Side-chain changes in a minibinder against a Rhodospirillales protein-tyrosine-phosphatase

A phenylalanine on a short helical turn marks one end of the site considered here, on a protein-tyrosine-phosphatase from Rhodospirillales. From it, a helix bearing leucine, alanine and glycine leads to an arginine with several aspartates nearby. The binder is a helical protein of 69 residues. All structures and binding effects described here, however plausible, are computed and not measured.

Target sequence: MRLLFVCTGNICRSPTAEAVMRAKLKAAGLDGRVEVDSCGTTGWHVGEPPSGPALEVAGVRGYDLSDQRARQIAADDFERFDRIFAMDRGHHGHLLALCPDGRFNRLRLFREASARQGESLDVPDPYGLGIAAYETAFEMIERGCEAILEEVRAELDGEPAPGAGDTHP

Starting binder sequence: QRSYKEQKKELDSLYKKGRKNAKKDKDNEKELLEGLDAVYEAWADELYKNGTPSEEKFEHFRKFVETLQ

Computed backbone of the complex, before any changes:
């Protein structure tokens, strides 16, 4: 199973989602069965590492994003990835515009699984808004990745009984 | 399958609804309009040049516009 996280520049939100999701999959023993990646809707930052504030907020929390380099979404991504998560509703529209026929069911809003009633469906863009905005985005991303992990586990295990003593939570 | 005129009417109706709702979302208006405009421009062009986009595209556009409420 292959998961792709998509934001605008691939330097703030989507690289954070990639790193957090990769860590959660490893802790669940799923890193051999589930691969993750991220990309941007634009090419403005291609080849750049994640932004300094993104590196700092994740680093304090034990996540290392420093090996990631921004890339722009390519046509074959809609074939390579089983789930494609838009970090906000604007990204979702851009993905719909690019998506080939028969692949639309792969497109999801990132917060769809984690947003409570009345909460935003968007991970807000923290770029240029200071460290507190990056912290807020990180917390939303971590909650979203936890909800996505639960969905992925259920799909890979088929239909296990809830709490049936599986070695993973 | 629906005619060109029927599909264009729905596409335009969904776009108008989506723009109205995006404009009410002050904090996200720019991003929402950019995404909505990208979908509309791509699928209006496809409809004009190649005939009908699939009904699957209309299903997903309806769902997308619903997220803008």
């Amino acid at each position: 199973m292959r998961l792709l996280f998509v934001c605008t520049g691939n330097i703030c939100r989507s690289p954070t989602a990639e790193a957090v999701m990769r860590a959660k999959l490893k802790a669940a023993g799923l890193d051999g069965r589930v691969e993750v990646d991220s990309c941007g809707t634009t090419g403005w930052h291609v080849g750049e590492p994640p932004s300094g504030p993104a590196l700092e907020v994740a680093g304090v929390r034990g996540y290392d994003l420093s090996d990631q380099r921004a890339r722009q979404i390519a046509a074959d991504d809609f074939e390579r990835f089983d789930r494609i998560f838009a970090m906000d509703r604007g990204h979702h529209g851009h993905l719909l515009a690019l998506c080939p026929d028969g692949r639309f069911n792969r497109l999801r809003l990132f917060r769809e699984a984690s947003a409570r009633q009345g909460e935003s469906l968007d991970v807000p863009d923290p770029y240029g808004l200071g460290i507190a905005a990056y912290e807020t985005a990180f917390e939303m991303i971590e909650r979203g990745c936890e909800a996505i992990l639960e969905e992925v586990r259920a799909e890979l295990d088929g239909e296990p009984a809830p709490g049936a003593g599986d070695t993973h939570p | 399958q629906r005619s060109y005129k029927e599909q264009k009417k729905e596409l335009d109706s969904l776009y108008k609804k989506g723009r109205k709702n995006a404009k009410k979302d002050k904090d996200n208006e720019k991003e929402l309009l950019e995404g909505l405009d990208a979908v509309y421009e791509a699928w209006a062009d496809e409809l004009y040049k190649n005939g009908t986009p699939s009904e699957e595209k209309f299903e997903h556009f309806r769902k997308f516009v619903e997220t803008l409420q």

The binder faces the site with its second and third helices. Binder V39, W43 and F64 cover the patch around target L96, binder E56, K57 and H60 surround target F104, and binder D25, L32, T67 and L68 meet target R89. Each step makes one change to the current lead, initially the starting design, and is judged against it.

The first step is V39N, in helix 2, where the valine rests against target G93 and L96. Predicted binding of this variant is far weaker than that of the current lead. No reliable bound arrangement emerges, so new contacts cannot be described. A polar amide is probably a poor substitute for valine on this largely nonpolar surface.

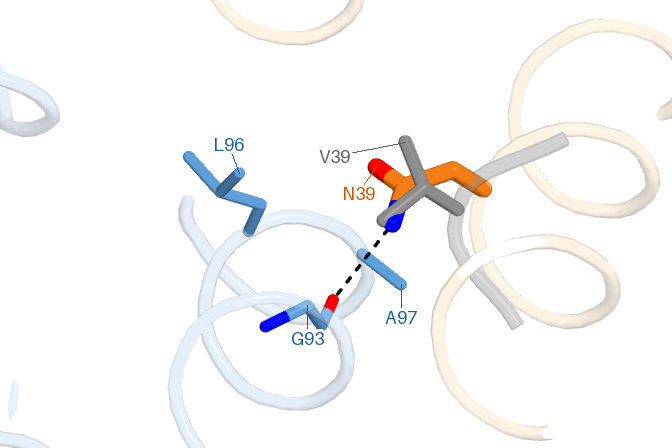
Binder change V39N near target G93, L96 and A97, with the old side chain gray, the new one orange and target residues blue. Dashes in these pictures mark polar contacts in a single prediction; the text follows the consensus of the predictions, so the two can differ.

E56D shortens a helix 3 glutamate that hydrogen bonds to the backbone of target G102 and lies against F104. In silico, the change should not alter affinity, and it is not kept. The aspartate loses the hydrogen bond and only grazes F104, which suggests that these glutamate contacts contribute little.

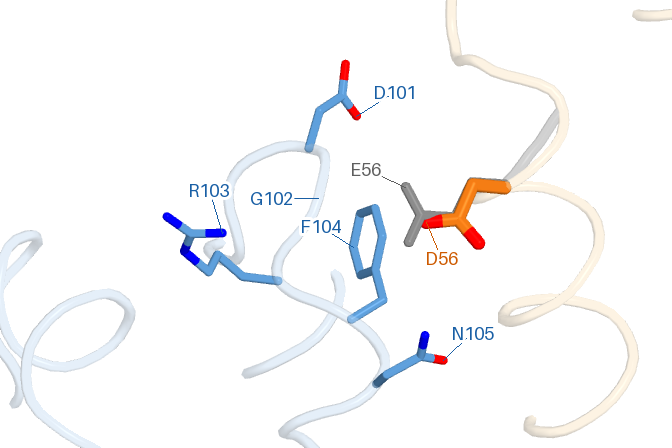
Binder change E56D beside target D101, G102, R103, F104 and N105.

H60Y replaces a helix 3 histidine that also sits against target F104. Predicted binding strength is higher than for the current lead, and Y60 is carried forward. The tyrosine has the same partner, so no new contact accounts for the gain. A side chain with more nonpolar surface than histidine may simply suit the phenylalanine better.

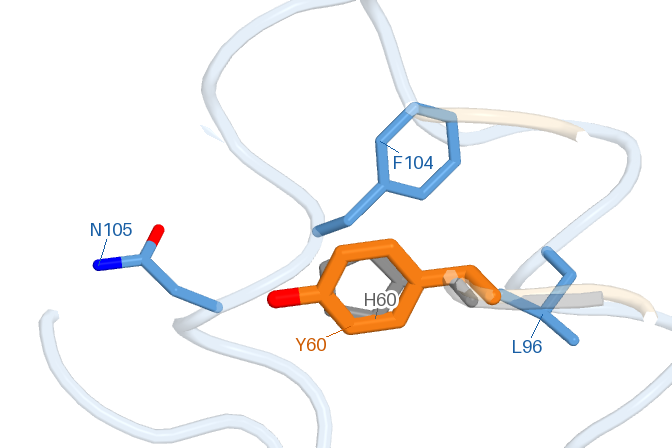
Binder change H60Y with target L96, F104 and N105.

T67I lies near the end of helix 3, where the threonine touches target R89 and L121 and forms a backbone hydrogen bond with R89. Applied to the current lead, it is neutral for modelled binding, and T67 stays. Isoleucine retains both interactions with R89 but not the contact with L121. Elsewhere, binder L68 leaves R89 and binder S54 gains a hydrogen bond to target D101. The threonine hydroxyl appears dispensable, as befits a bond made through the backbone.

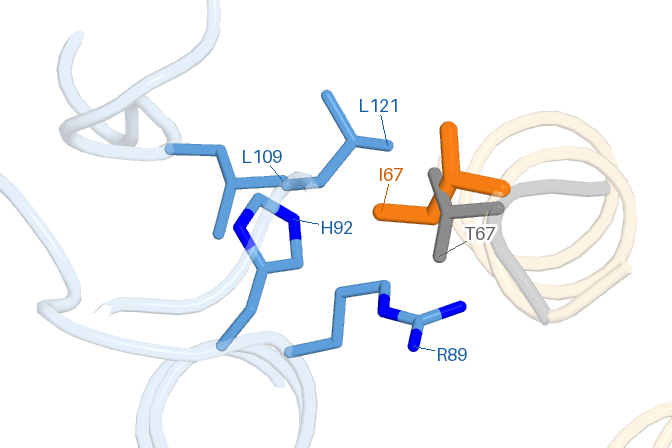
Binder change T67I among target R89, H92, L109 and L121.

The next step returns to V39N, now alongside Y60, with the valine touching target G93, L96 and A97. The prediction is a large reduction in binding, and V39 stays. This time the model shows the asparagine hydrogen bonding to the backbone of G93 and A97 while contacting L96 and A97. Binder F61 reaches L96, but binder W43 comes away from L96 and F104, and binder K57 loses its salt bridge to target D101. The new hydrogen bonds probably cannot repay the cost of burying an amide and disturbing its neighbors.

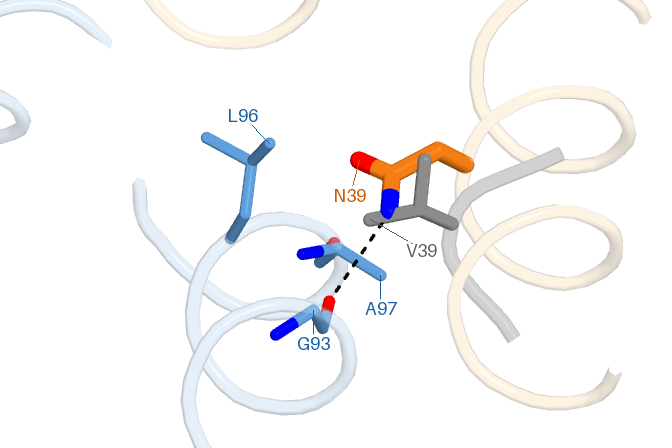
Binder change V39N against target G93, L96 and A97.

E31Q removes the charge from a helix 2 glutamate that lies close to the similarly charged target D125. The change leaves predicted binding as it was and is not adopted. The glutamine makes only glancing contact with target D88, G90 and D122. Relieving repulsion might be expected to help, but water may already screen the charges at this edge of the site.

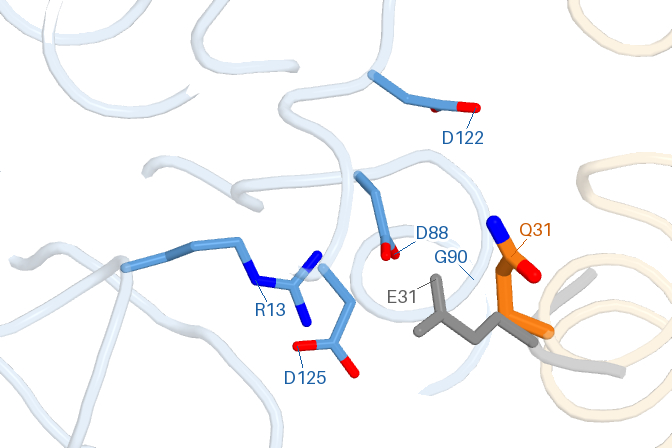
Binder change E31Q with target R13, D88, G90, D122 and D125.

E56F puts an aromatic ring in place of the glutamate, which in the current lead bonds to the target G102 backbone, touches F104 and lies near the negative charge of D101. Computed binding is on par with that of the current lead, so E56 remains. The phenylalanine keeps the F104 contact and gives up both the hydrogen bond and the repulsion. Since aspartate is also tolerated, this position seems to have little influence.

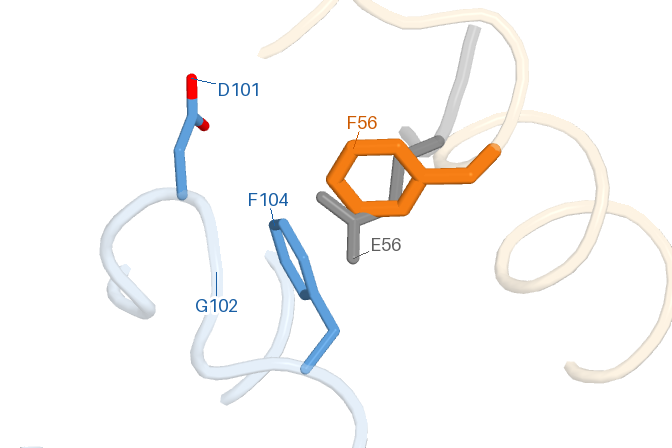
Binder change E56F beside target D101, G102 and F104.

L68V shortens a leucine at the end of helix 3 that leans on target R89. In silico, this should lower affinity, and the leucine is retained. Valine hardly reaches R89, and binder T67 also loses its packing there, while binder W43 parts from target L96 and the salt bridge from binder K57 to target D101 breaks. New contacts from binder E31, S54 and F64 to target D88, D101 and R89, respectively, do not compensate. Leucine's reach may help seat the helix, although valine's lower helix propensity could also matter.

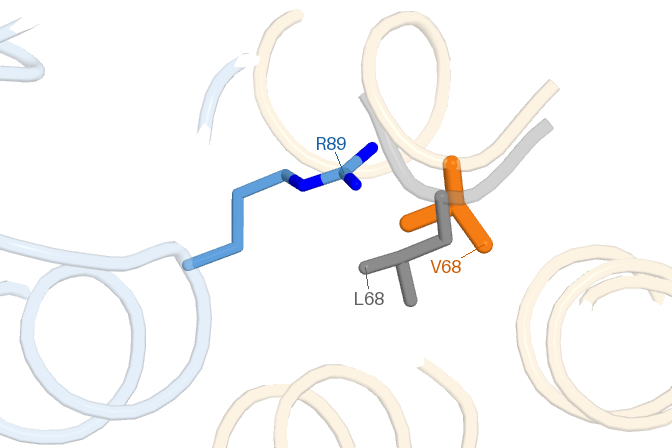
Binder change L68V next to target R89.

A38L enlarges a helix 2 alanine that just brushes target H94 and A97. Predicted binding strength is lower than for the current lead, and A38 stays. The leucine does settle against H94, so the contacts alone do not explain the loss. There may be too little room between the two helices for a bulky side chain.

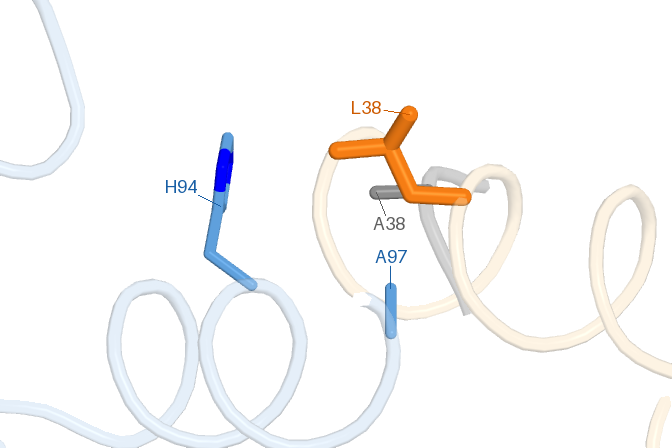
Binder change A38L facing target H94 and A97.

F64E introduces an acid in helix 3, where the phenylalanine covers target H92, G93 and L96. Applied to the current lead, it strongly disfavors predicted binding and is discarded. The model cannot place this variant on the target with confidence. The likely cause is the loss of a broad nonpolar face, together with the cost of drawing a carboxylate out of water.

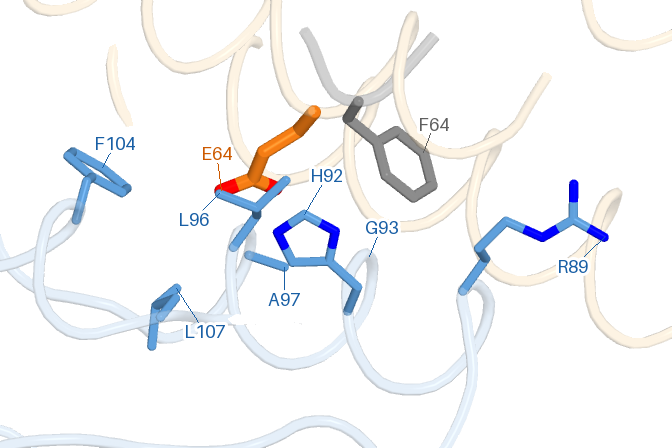
Binder change F64E, laid onto the earlier design's pose, with target R89, H92, G93, L96, A97, F104 and L107.

W43Y exchanges one aromatic residue for another in helix 2, where the tryptophan lies against target L96 and F104. The prediction is enhanced binding, and Y43 joins Y60 in the current lead. The tyrosine trades that packing for a hydrogen bond to the L96 backbone, and binder S54 gains one to target D101. Its hydroxyl plausibly satisfies a carbonyl near the end of the target helix. The S54 bond is a less convincing explanation, since it also appears in variants that do not improve.

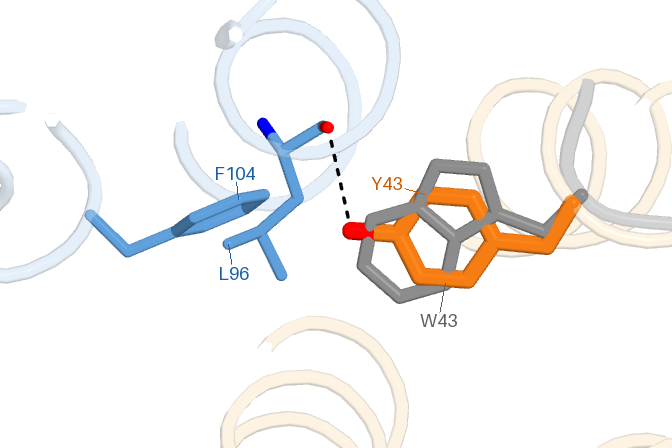
Binder change W43Y with target L96 and F104.

N21L alters a helix 1 asparagine that has no persistent contact with the target. The change leaves modelled binding where it was and is not kept. The leucine likewise stays clear of the target, although binder V39 picks up a contact with target G93. Nonpolar surface added away from the interface presumably has nothing to bind.

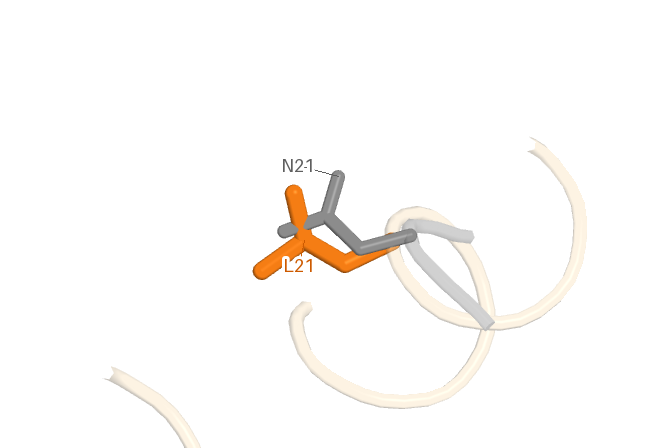
Binder change N21L, with no target residue close enough to be drawn.

L32T places a smaller, more polar residue in helix 2, where the leucine rests on target R89. Predicted binding of this variant matches that of the current lead, and L32 remains. Threonine only skims target R89, G90 and D122, and binder T67 also loses its packing on R89. This side of the arginine appears more forgiving than the side covered by binder L68.

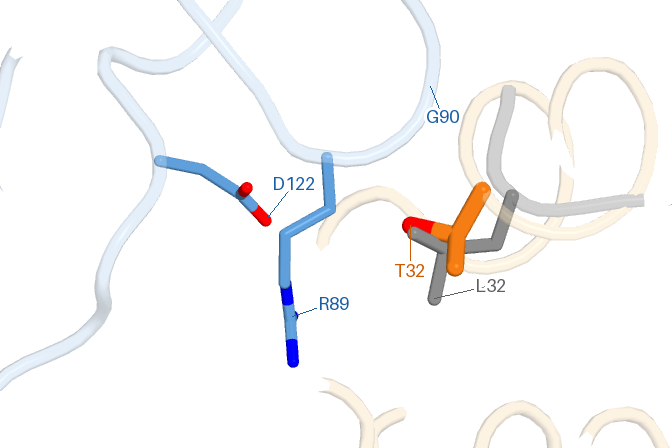
Binder change L32T near target R89, G90 and D122.

K57L replaces a helix 3 lysine that lies along target F104 and, in the current lead, no longer forms a steady salt bridge with D101. In silico, the change should lower affinity, so K57 stays. Leucine still contacts F104, binder Y60 gains target L96 and N105, and binder V39 gains target G93, but the hydrogen bond from binder Y43 to the L96 backbone disappears. Losing that bond, or the positive charge near D101, may outweigh the added packing.

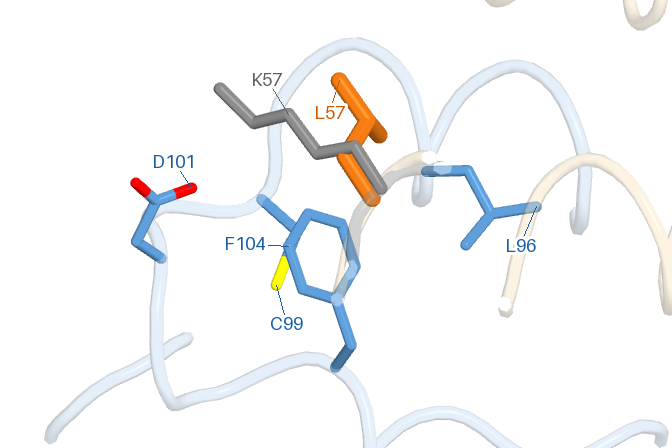
Binder change K57L with target L96, C99, D101 and F104.

Y60V removes the ring that helix 3 holds against target F104 at this position. Predicted binding strength is level with that of the current lead, which keeps Y60. The valine touches both F104 and L96. An aromatic ring therefore seems unnecessary here, and what tyrosine and valine may share is a better nonpolar contact than histidine offers.

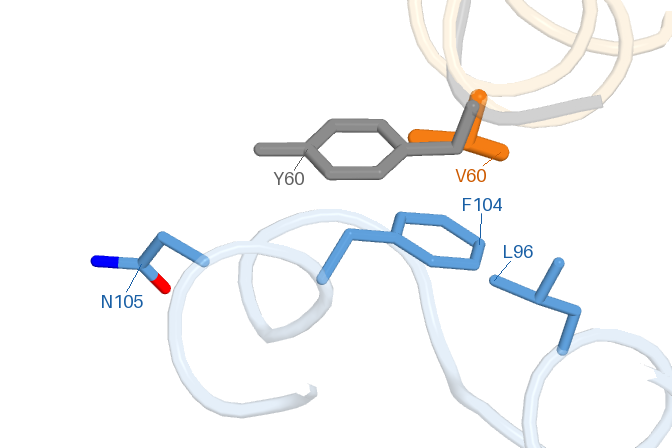
Binder change Y60V with target L96, F104 and N105.

E31S substitutes a small, uncharged residue for the glutamate near target D125. Applied to the current lead, it is neutral for computed binding and is not adopted. The serine hydrogen bonds to target D88, and binder N28 forms another such bond with target D122. As with glutamine, removing the charge brings no benefit, and these peripheral bonds may merely replace bonds to water.

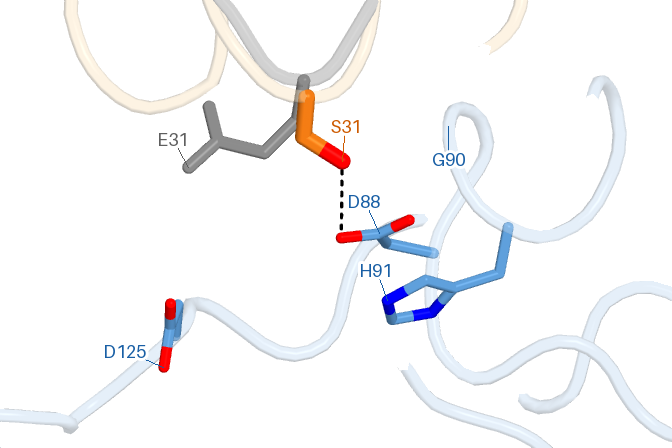
Binder change E31S among target D88, G90, H91 and D125.

The best design overall carries H60Y and W43Y. It is predicted to bind better than the starting design, and its interface is modelled with confidence.

Final binder sequence: QRSYKEQKKELDSLYKKGRKNAKKDKDNEKELLEGLDAVYEAYADELYKNGTPSEEKFEYFRKFVETLQ

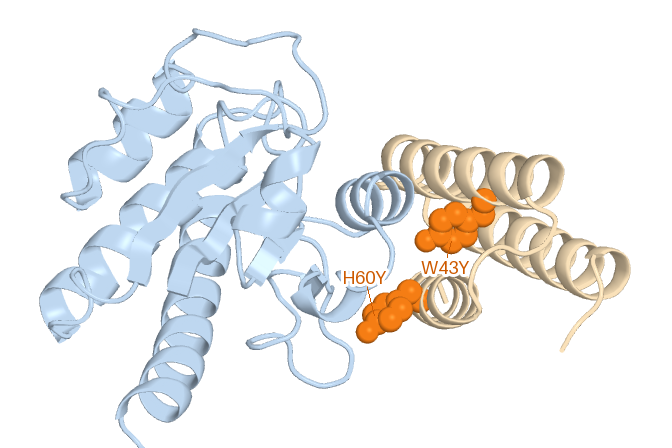
The whole final complex, with the target pale blue, the binder pale orange and the side chains that differ from the start as orange spheres.

The predictions favor a binder that covers the target helix from H92 to A97 with well-fitted nonpolar side chains. Binder V39 and F64 carry this part of the interface, and an amide at 39 or an acid at 64 is the most costly thing to introduce. Beside them, the models prefer small alanine to leucine at 38, and at 43 a tyrosine able to bond to the target L96 backbone. Against target F104, they favor tyrosine over histidine at binder position 60, with valine doing about as well as tyrosine, and lysine over leucine at 57. Against target R89, they favor the reach of leucine over valine at binder position 68. Binder positions 21, 31, 32, 56 and 67 accept the substitutions tried without predicted gain, so neither removing charge nor adding hydrogen bonds at the margins is expected to help on its own.